# A nanobody against a bacterial zinc-binding protein

A proline in a surface loop marks this site on a zinc-binding protein from the Terrabacteria group. Its ring offers a nonpolar patch between a charged helix and a short strand. The effects described here, structures and outcomes alike, come from computer prediction and may not reflect real binding.

Target sequence: MDDRKVYVIPCSGIGKATASVGREATYRVVEDERPGCADTICLGLLTLGDEEAEAKLQEADVITIDGCAKDCARKNVEASGKPPTISHRVHDYLKEHRDLKPETVLDIGEGGRKLADVIAADIAEEIDELRNECGDPCAGEDE

Starting nanobody: EVQLVESGGGVVQPGGSLRLSCVASRIRVSETNMAWYRQTPGNQRDWLATILDTGTLFYADSVKGRFTVSRDNAKNTVYLQMNSLRPEDTALYYCRDERYLYWGQGTLVTVSS

The two are predicted to dock like this:
Amino acid sequence: MDDRKVYVIPCSGIGKATASVGREATYRVVEDERPGCADTICLGLLTLGDEEAEAKLQEADVITIDGCAKDCARKNVEASGKPPTISHRVHDYLKEHRDLKPETVLDIGEGGRKLADVIAADIAEEIDELRNECGDPCAGEDE
Amino acid sequence: EVQLVESGGGVVQPGGSLRLSCVASRIRVSETNMAWYRQTPGNQRDWLATILDTGTLFYADSVKGRFTVSRDNAKNTVYLQMNSLRPEDTALYYCRDERYLYWGQGTLVTVSS
Repeated sequence: MDDRKVYVIPCSGIGKATASVGREATYRVVEDERPGCADTICLGLLTLGDEEAEAKLQEADVITIDGCAKDCARKNVEASGKPPTISHRVHDYLKEHRDLKPETVLDIGEGGRKLADVIAADIAEEIDELRNECGDPCAGEDE
Repeated sequence: EVQLVESGGGVVQPGGSLRLSCVASRIRVSETNMAWYRQTPGNQRDWLATILDTGTLFYADSVKGRFTVSRDNAKNTVYLQMNSLRPEDTALYYCRDERYLYWGQGTLVTVSS
């Protein structure tokens, strides 16, 4: 059987620094915090109705991160027929961390990077909880 | 410390019906997405259905048209109405809250001739 992944899917938006924070958090989870246990999927594949991408979502827990109130990542996952297991909005984290404001779309700055770290830490814990119910802890990462 | 208690499982013949309940404490089912899963021995838990805090419903293809999720906010309870049951529906059924990721202990459904 394939190793179970948790898919972390950020909003594709390029017009807001908060979308850039969500992508940064996604990369930190997938590459640094939980490599081998987490992965991501291109939202464009879901929009196209790609069969392989949709099958992955049906079999896996999915975490979305949206950078604006349009909730594009959440809505695209819902449109594939299964809602995300967990949905985050970067603005909710900003409310709790007012000193960690991202700067620009291209360079989110120290505040934006720290905000991404906070989000990534939460998602890493959520991944651990989802994986622990199956008794298969994440393999092979430096922590 | 969220607690979820499933009940309503039992033995039924193929074609029969059961209604499962999931009573929650320390969360409000009206403010959290709630999901139903099932598990057979040696297999992963399979997602069956989700009710969003908004009331929107999602079903896995394998149960669509046969299973219905609902909730009663006053009783803080989520239900799974299972109709047209088949032997392959035999499993341990769980609810899960999608905010804190707590599971109940499960309720057993056996569908046999």

Numbering runs sequentially along each chain, without an antibody scheme. The binder's T50, L52 and F58, all in CDR2, gather around that proline, the target's P83. Each design below modifies the working design, meaning the best so far, and is compared with it.

## CDR2 and CDR3 along the loop and strand

The first design is L52R/F58Y/R96E/Y100F. Besides touching P83, binder F58 rests on target E78, while in CDR3, R96 forms a salt bridge with target D61 and Y100 grazes target E129. When these substitutions are introduced, the predicted complex is far weaker, with no reliable pose. Charge beside the proline or reversal of the salt bridge could be responsible, but their effects cannot be separated.

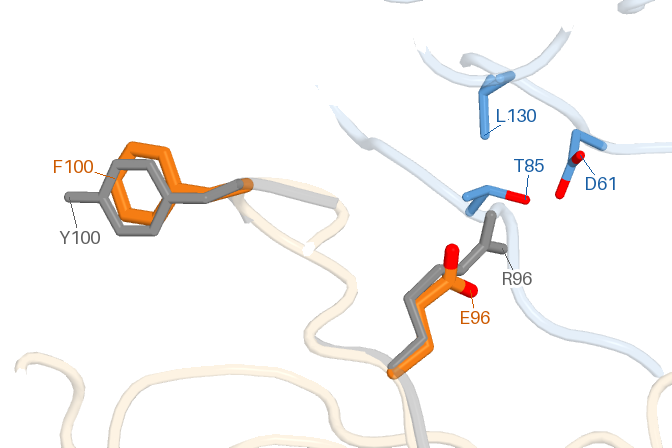
Y100F and R96E overlaid on the earlier pose near target D61, T85 and L130, with old side chains gray, new ones orange and target residues blue. Here and below, any dashes link polar atoms that lie close in one sampled model; some don't hold up in repeat predictions, and the text doesn't count them.

R99K changes a CDR3 arginine that has no lasting contact with the target. This variant is predicted to bind more strongly and becomes the working design. The lysine only brushes target I86, S87 and D92, but the pose shifts: binder N33 gains a hydrogen bond to target E78, L52 packs on E78, Q44 meets target C134, and R96 loses its salt bridge. The benefit probably comes from this repositioning.

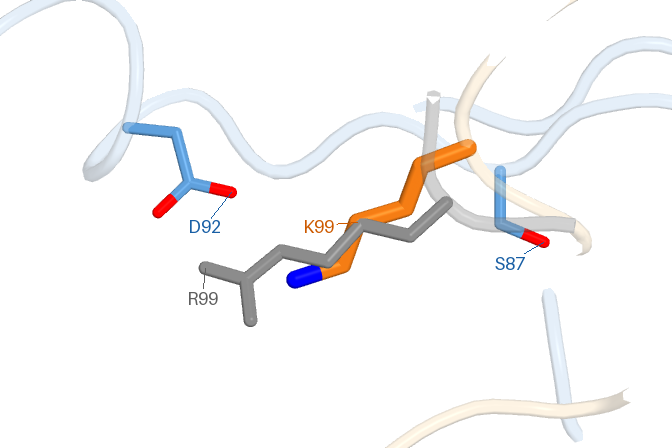
R99K near target S87 and D92, with the old binder overlaid on the new pose.

E98Y replaces a CDR3 glutamate that holds target S87 through both a backbone-to-backbone hydrogen bond and a side-chain one. Relative to the working design, it makes the predicted interaction far weaker, and no dependable pose emerges. A bulky, neutral ring is probably a poor substitute for a carboxylate against this strand.

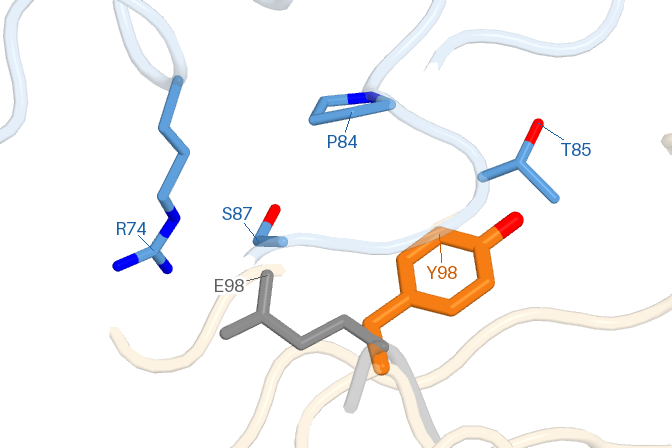
E98Y overlaid on the earlier pose beside target R74, T85 and S87.

F58R removes the binder ring that lies across target E78, G81 and P83. With it, the modelled complex is far weaker and cannot be placed with confidence. Although arginine might seem a natural partner for E78, this patch seems to prefer a flat, nonpolar face.

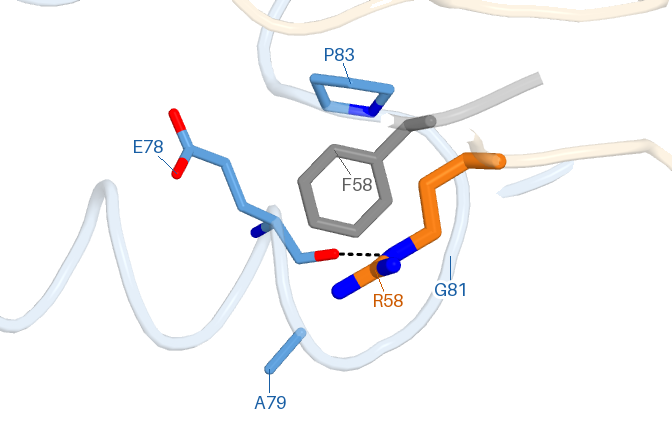
F58R beside target E78, G81 and P83.

Next comes T32S/L52I/D97T/E98D. Binder T32 in CDR1 and D97 in CDR3 have no steady contacts, L52 touches target E78, and E98 bonds to target S87. This variant is predicted to be a stronger binder and becomes the working design. I52 reaches both E78 and P83, the shorter D98 keeps both bonds to S87, T97 skims target T85, and S32 stays free. A few contacts from binder Q44, W47 and R96 lapse. A closer fit at the proline or the strand is plausible, but no single substitution can take the credit.

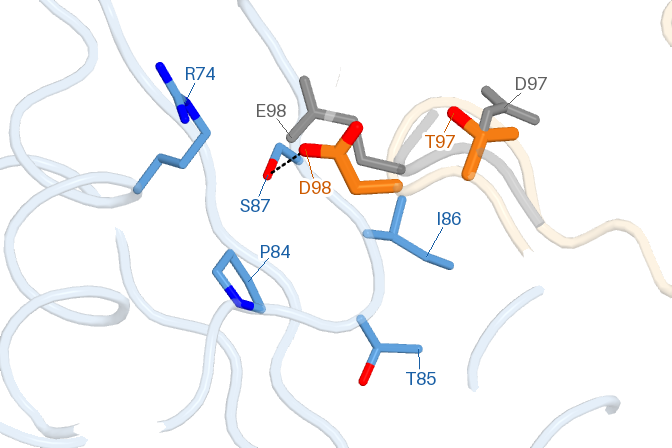
E98D and D97T beside target R74, T85, I86 and S87.

## The proline patch and the neighboring helix

S32H/I52L/T54S/K99Y alters the binder's I52, which lies against target E78 and P83, and three residues without steady contacts. Relative to the working design, it weakens the predicted interaction. L52 keeps both partners, Y99 lightly touches target S87, and H32 and S54 engage nothing. Elsewhere, target R74 loses its hydrogen bond with binder N33 and its salt bridge with binder D53. That may outweigh new framework contacts from Q44 and W47. The working design stands.

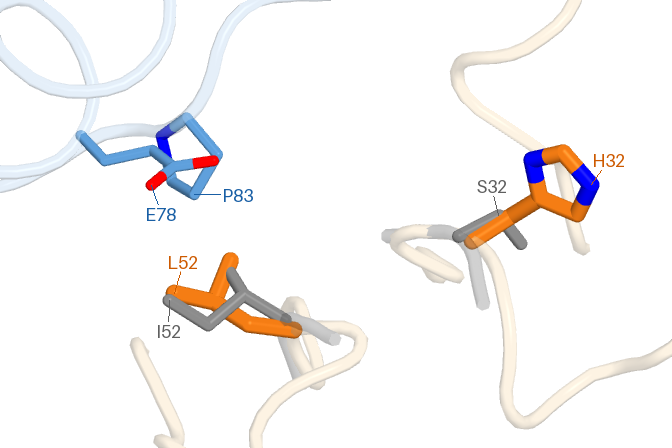
I52L and S32H near target E78 and P83.

F58R now returns in the updated background, where the binder's phenylalanine still covers target E78, G81 and P83. When it is introduced, the predicted complex is weaker, though this time a pose holds. The arginine bonds to the backbone of E78 and lies on P83, but gives up the packing on E78 and G81. Both backgrounds suggest that the ring's broad coverage is worth more than an added polar group.

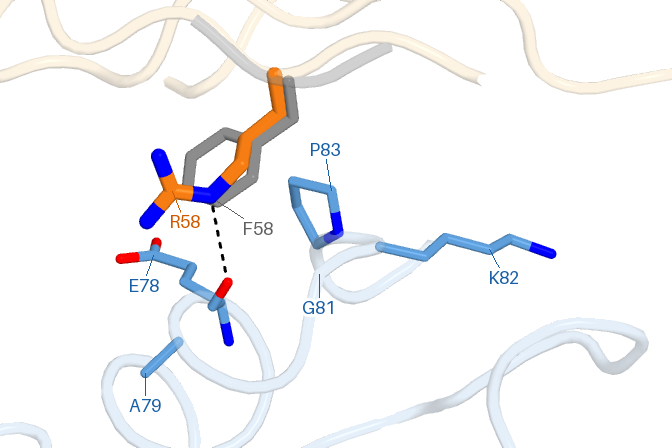
F58R against target E78, G81, K82 and P83.

N33W/I52K/R96L/D98L changes four contacting binder residues. N33 in CDR1 bonds to target R74 and E78, I52 packs on E78 and P83, R96 bonds to the backbone of target T85, and D98 holds target S87. The variant is expected to bind far more weakly and has no credible pose. It puts large hydrophobic groups at polar contacts and a charge at a nonpolar one, and any of these could contribute.

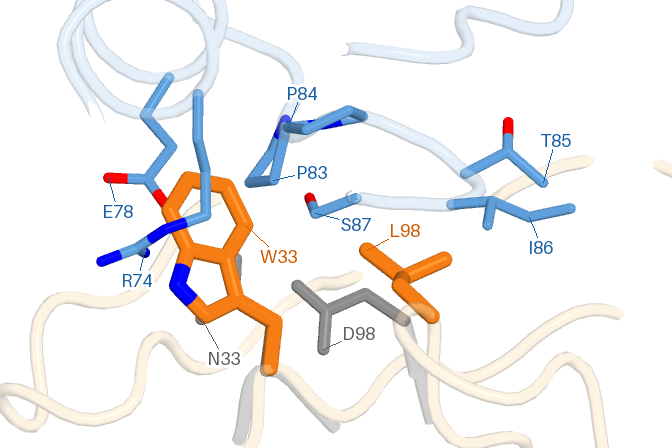
N33W and D98L overlaid on the earlier pose near target R74, E78, P83 and S87.

Y100H changes a CDR3 tyrosine that makes no consistent target contact. Relative to the working design, the predicted interaction is neither stronger nor weaker, so the tyrosine stays. Histidine makes no contact either. Binder R96 gains a salt bridge to target E133, while binder K99 comes close to the like-charged target R74. Position 100 appears to contribute little directly.

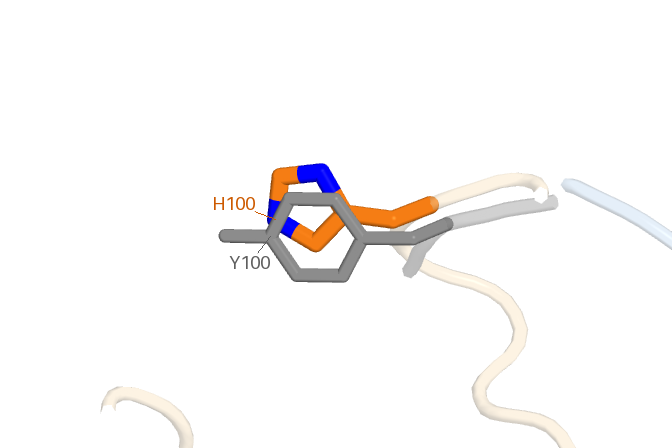
Y100H, with no target residue close enough to be drawn.

N33Y enlarges the binder residue that hydrogen-bonds to target R74 and E78. With this substitution, the modelled complex is weaker. Tyrosine keeps both bonds and adds packing on R74, E78 and P83, yet binder I52 loses its hold on E78 and P83, and binder D53 loses its salt bridge to R74. The ring probably crowds out its neighbors, showing how one residue can gain contacts at the interface's expense.

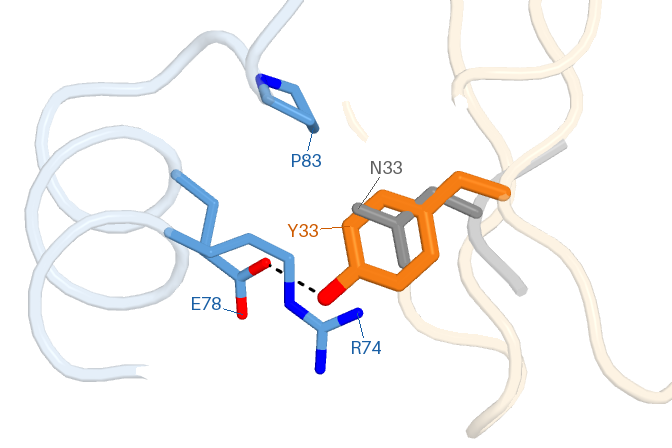
N33Y beside target R74, E78 and P83.

## CDR3 at the strand and the C-terminal helix

R96G removes the binder side chain that bonds to the backbone of target T85. This variant is predicted to bind more strongly and becomes the working design. Glycine has no steady contact, and binder N33 also loses its bond to target R74, so the contacts do not explain the gain. Glycine's backbone freedom may help CDR3 settle, but that is conjecture.

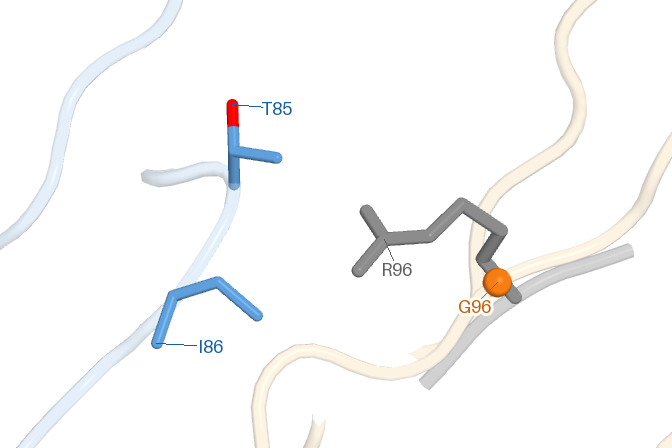
R96G near target T85 and I86.

N33Q/D53Q/D98M/L101D touches several anchors. Binder N33 bonds to target E78, D53 pairs with target R74, D98 holds target S87, and L101 nestles among target I86, E126, E129 and L130. Relative to the working design, the predicted interaction is far weaker, and the pose becomes uncertain. Two carboxylates leave useful positions and another arrives beside two target glutamates, so there are several possible causes.

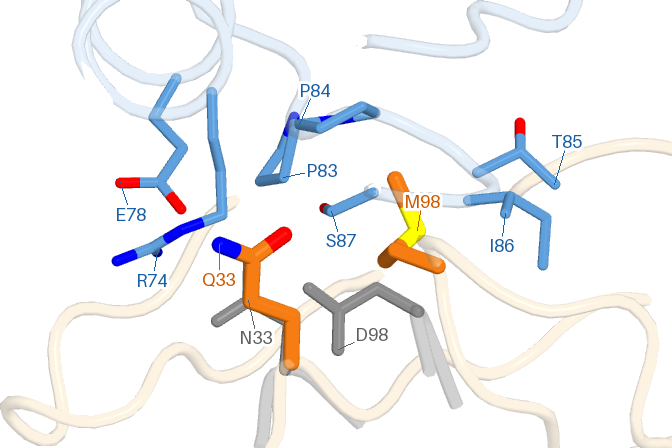
D98M and N33Q overlaid on the earlier pose near target R74, E78 and S87.

L101Y changes only that binder leucine, which spans target I86 on the strand and E126, E129 and L130 on the helix. When it is introduced, the predicted complex is weaker. Tyrosine bonds to target E133 and the backbone of E129, and packs on E129, L130 and E133, but leaves I86 and E126. The compact leucine probably fits better between strand and helix.

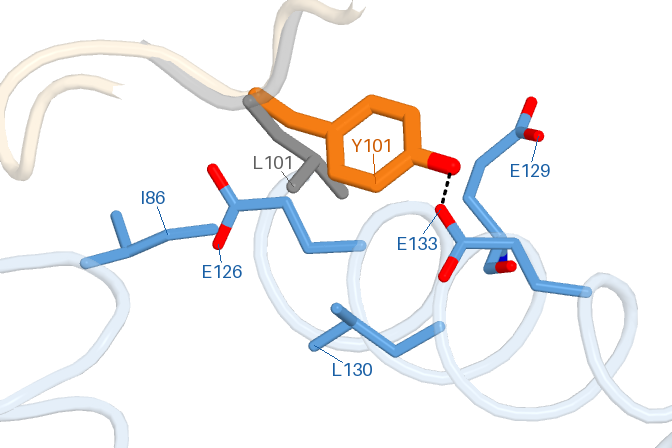
L101Y among target I86, E126, E129, L130 and E133.

D98I replaces the binder aspartate that packs on target S87 and bonds to it through both backbone and side chain. This variant is expected to be a far weaker binder. Isoleucine keeps the backbone bond and packs on target T85 and I86, but cannot make the side-chain bond. The salt bridge between binder D53 and target R74 also disappears, while binder R45 gains one with target D61. Hydrophobic packing seems unable to replace the carboxylate here.

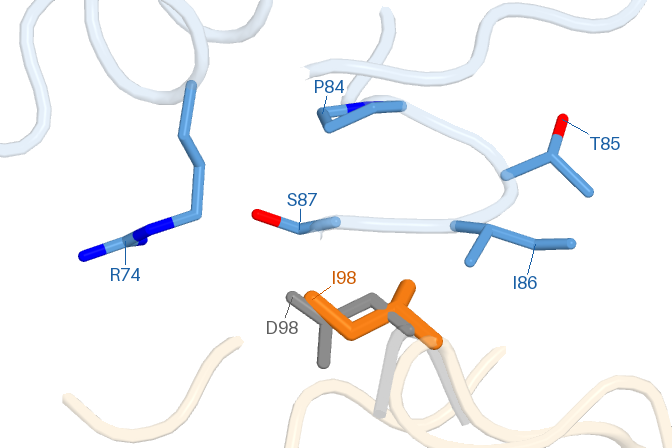
D98I beside target R74, T85, I86 and S87.

In I52L/L57T/T97D/D98N, the binder's original I52 lies on target E78 and P83, L57 is free, T97 grazes target T85 and I86, and D98 holds target S87. Relative to the working design, the combination makes the predicted interaction far weaker. L52 keeps its partners, T57 stays free and D97 brushes T85, but N98 retains only the backbone bond. The N33 bond to target E78 and the D53 bridge to target R74 both go, and binder R45 again pairs with target D61. The resemblance to D98I suggests that the charge at 98 matters, although the other substitutions may contribute.

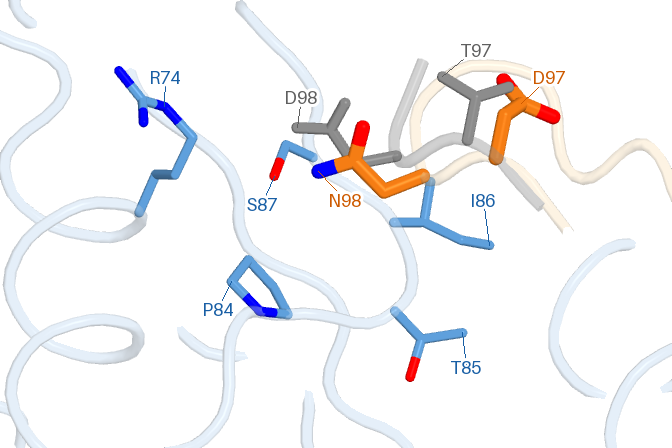
D98N and T97D beside target R74, T85 and S87.

I52K/F58M/D98Q/L101F changes the binder's I52 and F58 on target E78 and P83, D98 on target S87, and L101 between the target's strand and helix. When these substitutions are introduced, the modelled complex is far weaker, with no trustworthy pose. The result agrees with the single substitutions at 58, 98 and 101, but cannot be assigned to any one position.

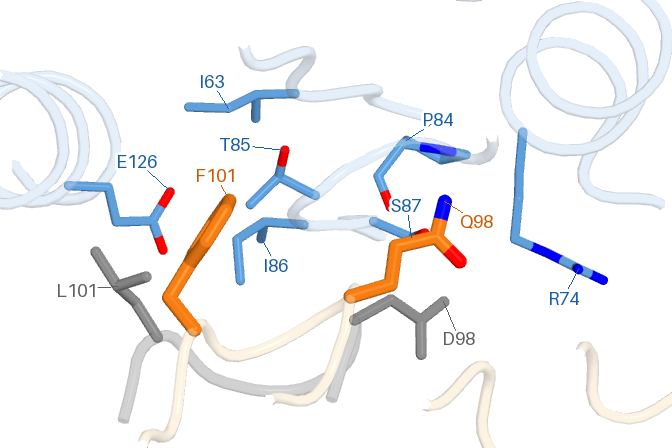
L101F and D98Q overlaid on the earlier pose near target I86, S87 and E126.

## What the site wants

The best design overall carries T32S/L52I/R96G/D97T/E98D/R99K. It is predicted to bind far better than the starting nanobody, with a confidently modelled interface.

Final sequence: EVQLVESGGGVVQPGGSLRLSCVASRIRVSESNMAWYRQTPGNQRDWLATIIDTGTLFYADSVKGRFTVSRDNAKNTVYLQMNSLRPEDTALYYCGTDKYLYWGQGTLVTVSS

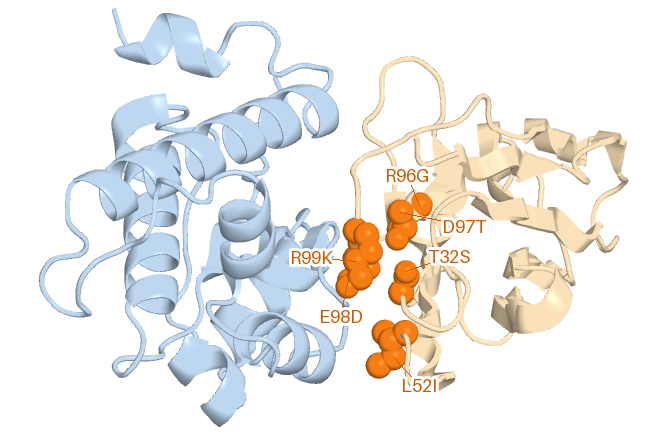
The final complex, with the target pale blue, the binder pale orange and side chains that differ from the start shown as orange spheres.

The predictions favor close, largely nonpolar cover over the target's P83 from binder T50, an aliphatic residue at 52 and phenylalanine at 58, with W47 against target K82. They favor an acidic residue at binder position 98, bonding to target S87 through backbone and side chain, and leucine at 101 between target I86 and L130. At the target's charged helix, they favor the small N33 for E78 and D53 for R74, although the evidence for D53 is indirect. Lysine at 99 and glycine at 96 each improve on arginine in the models while making little direct contact.

The predictions argue against arginine at 58, tyrosine at 33 or 101, and loss of the carboxylate at 98. New hydrogen bonds or extra packing do not appear to compensate for disturbing these anchors.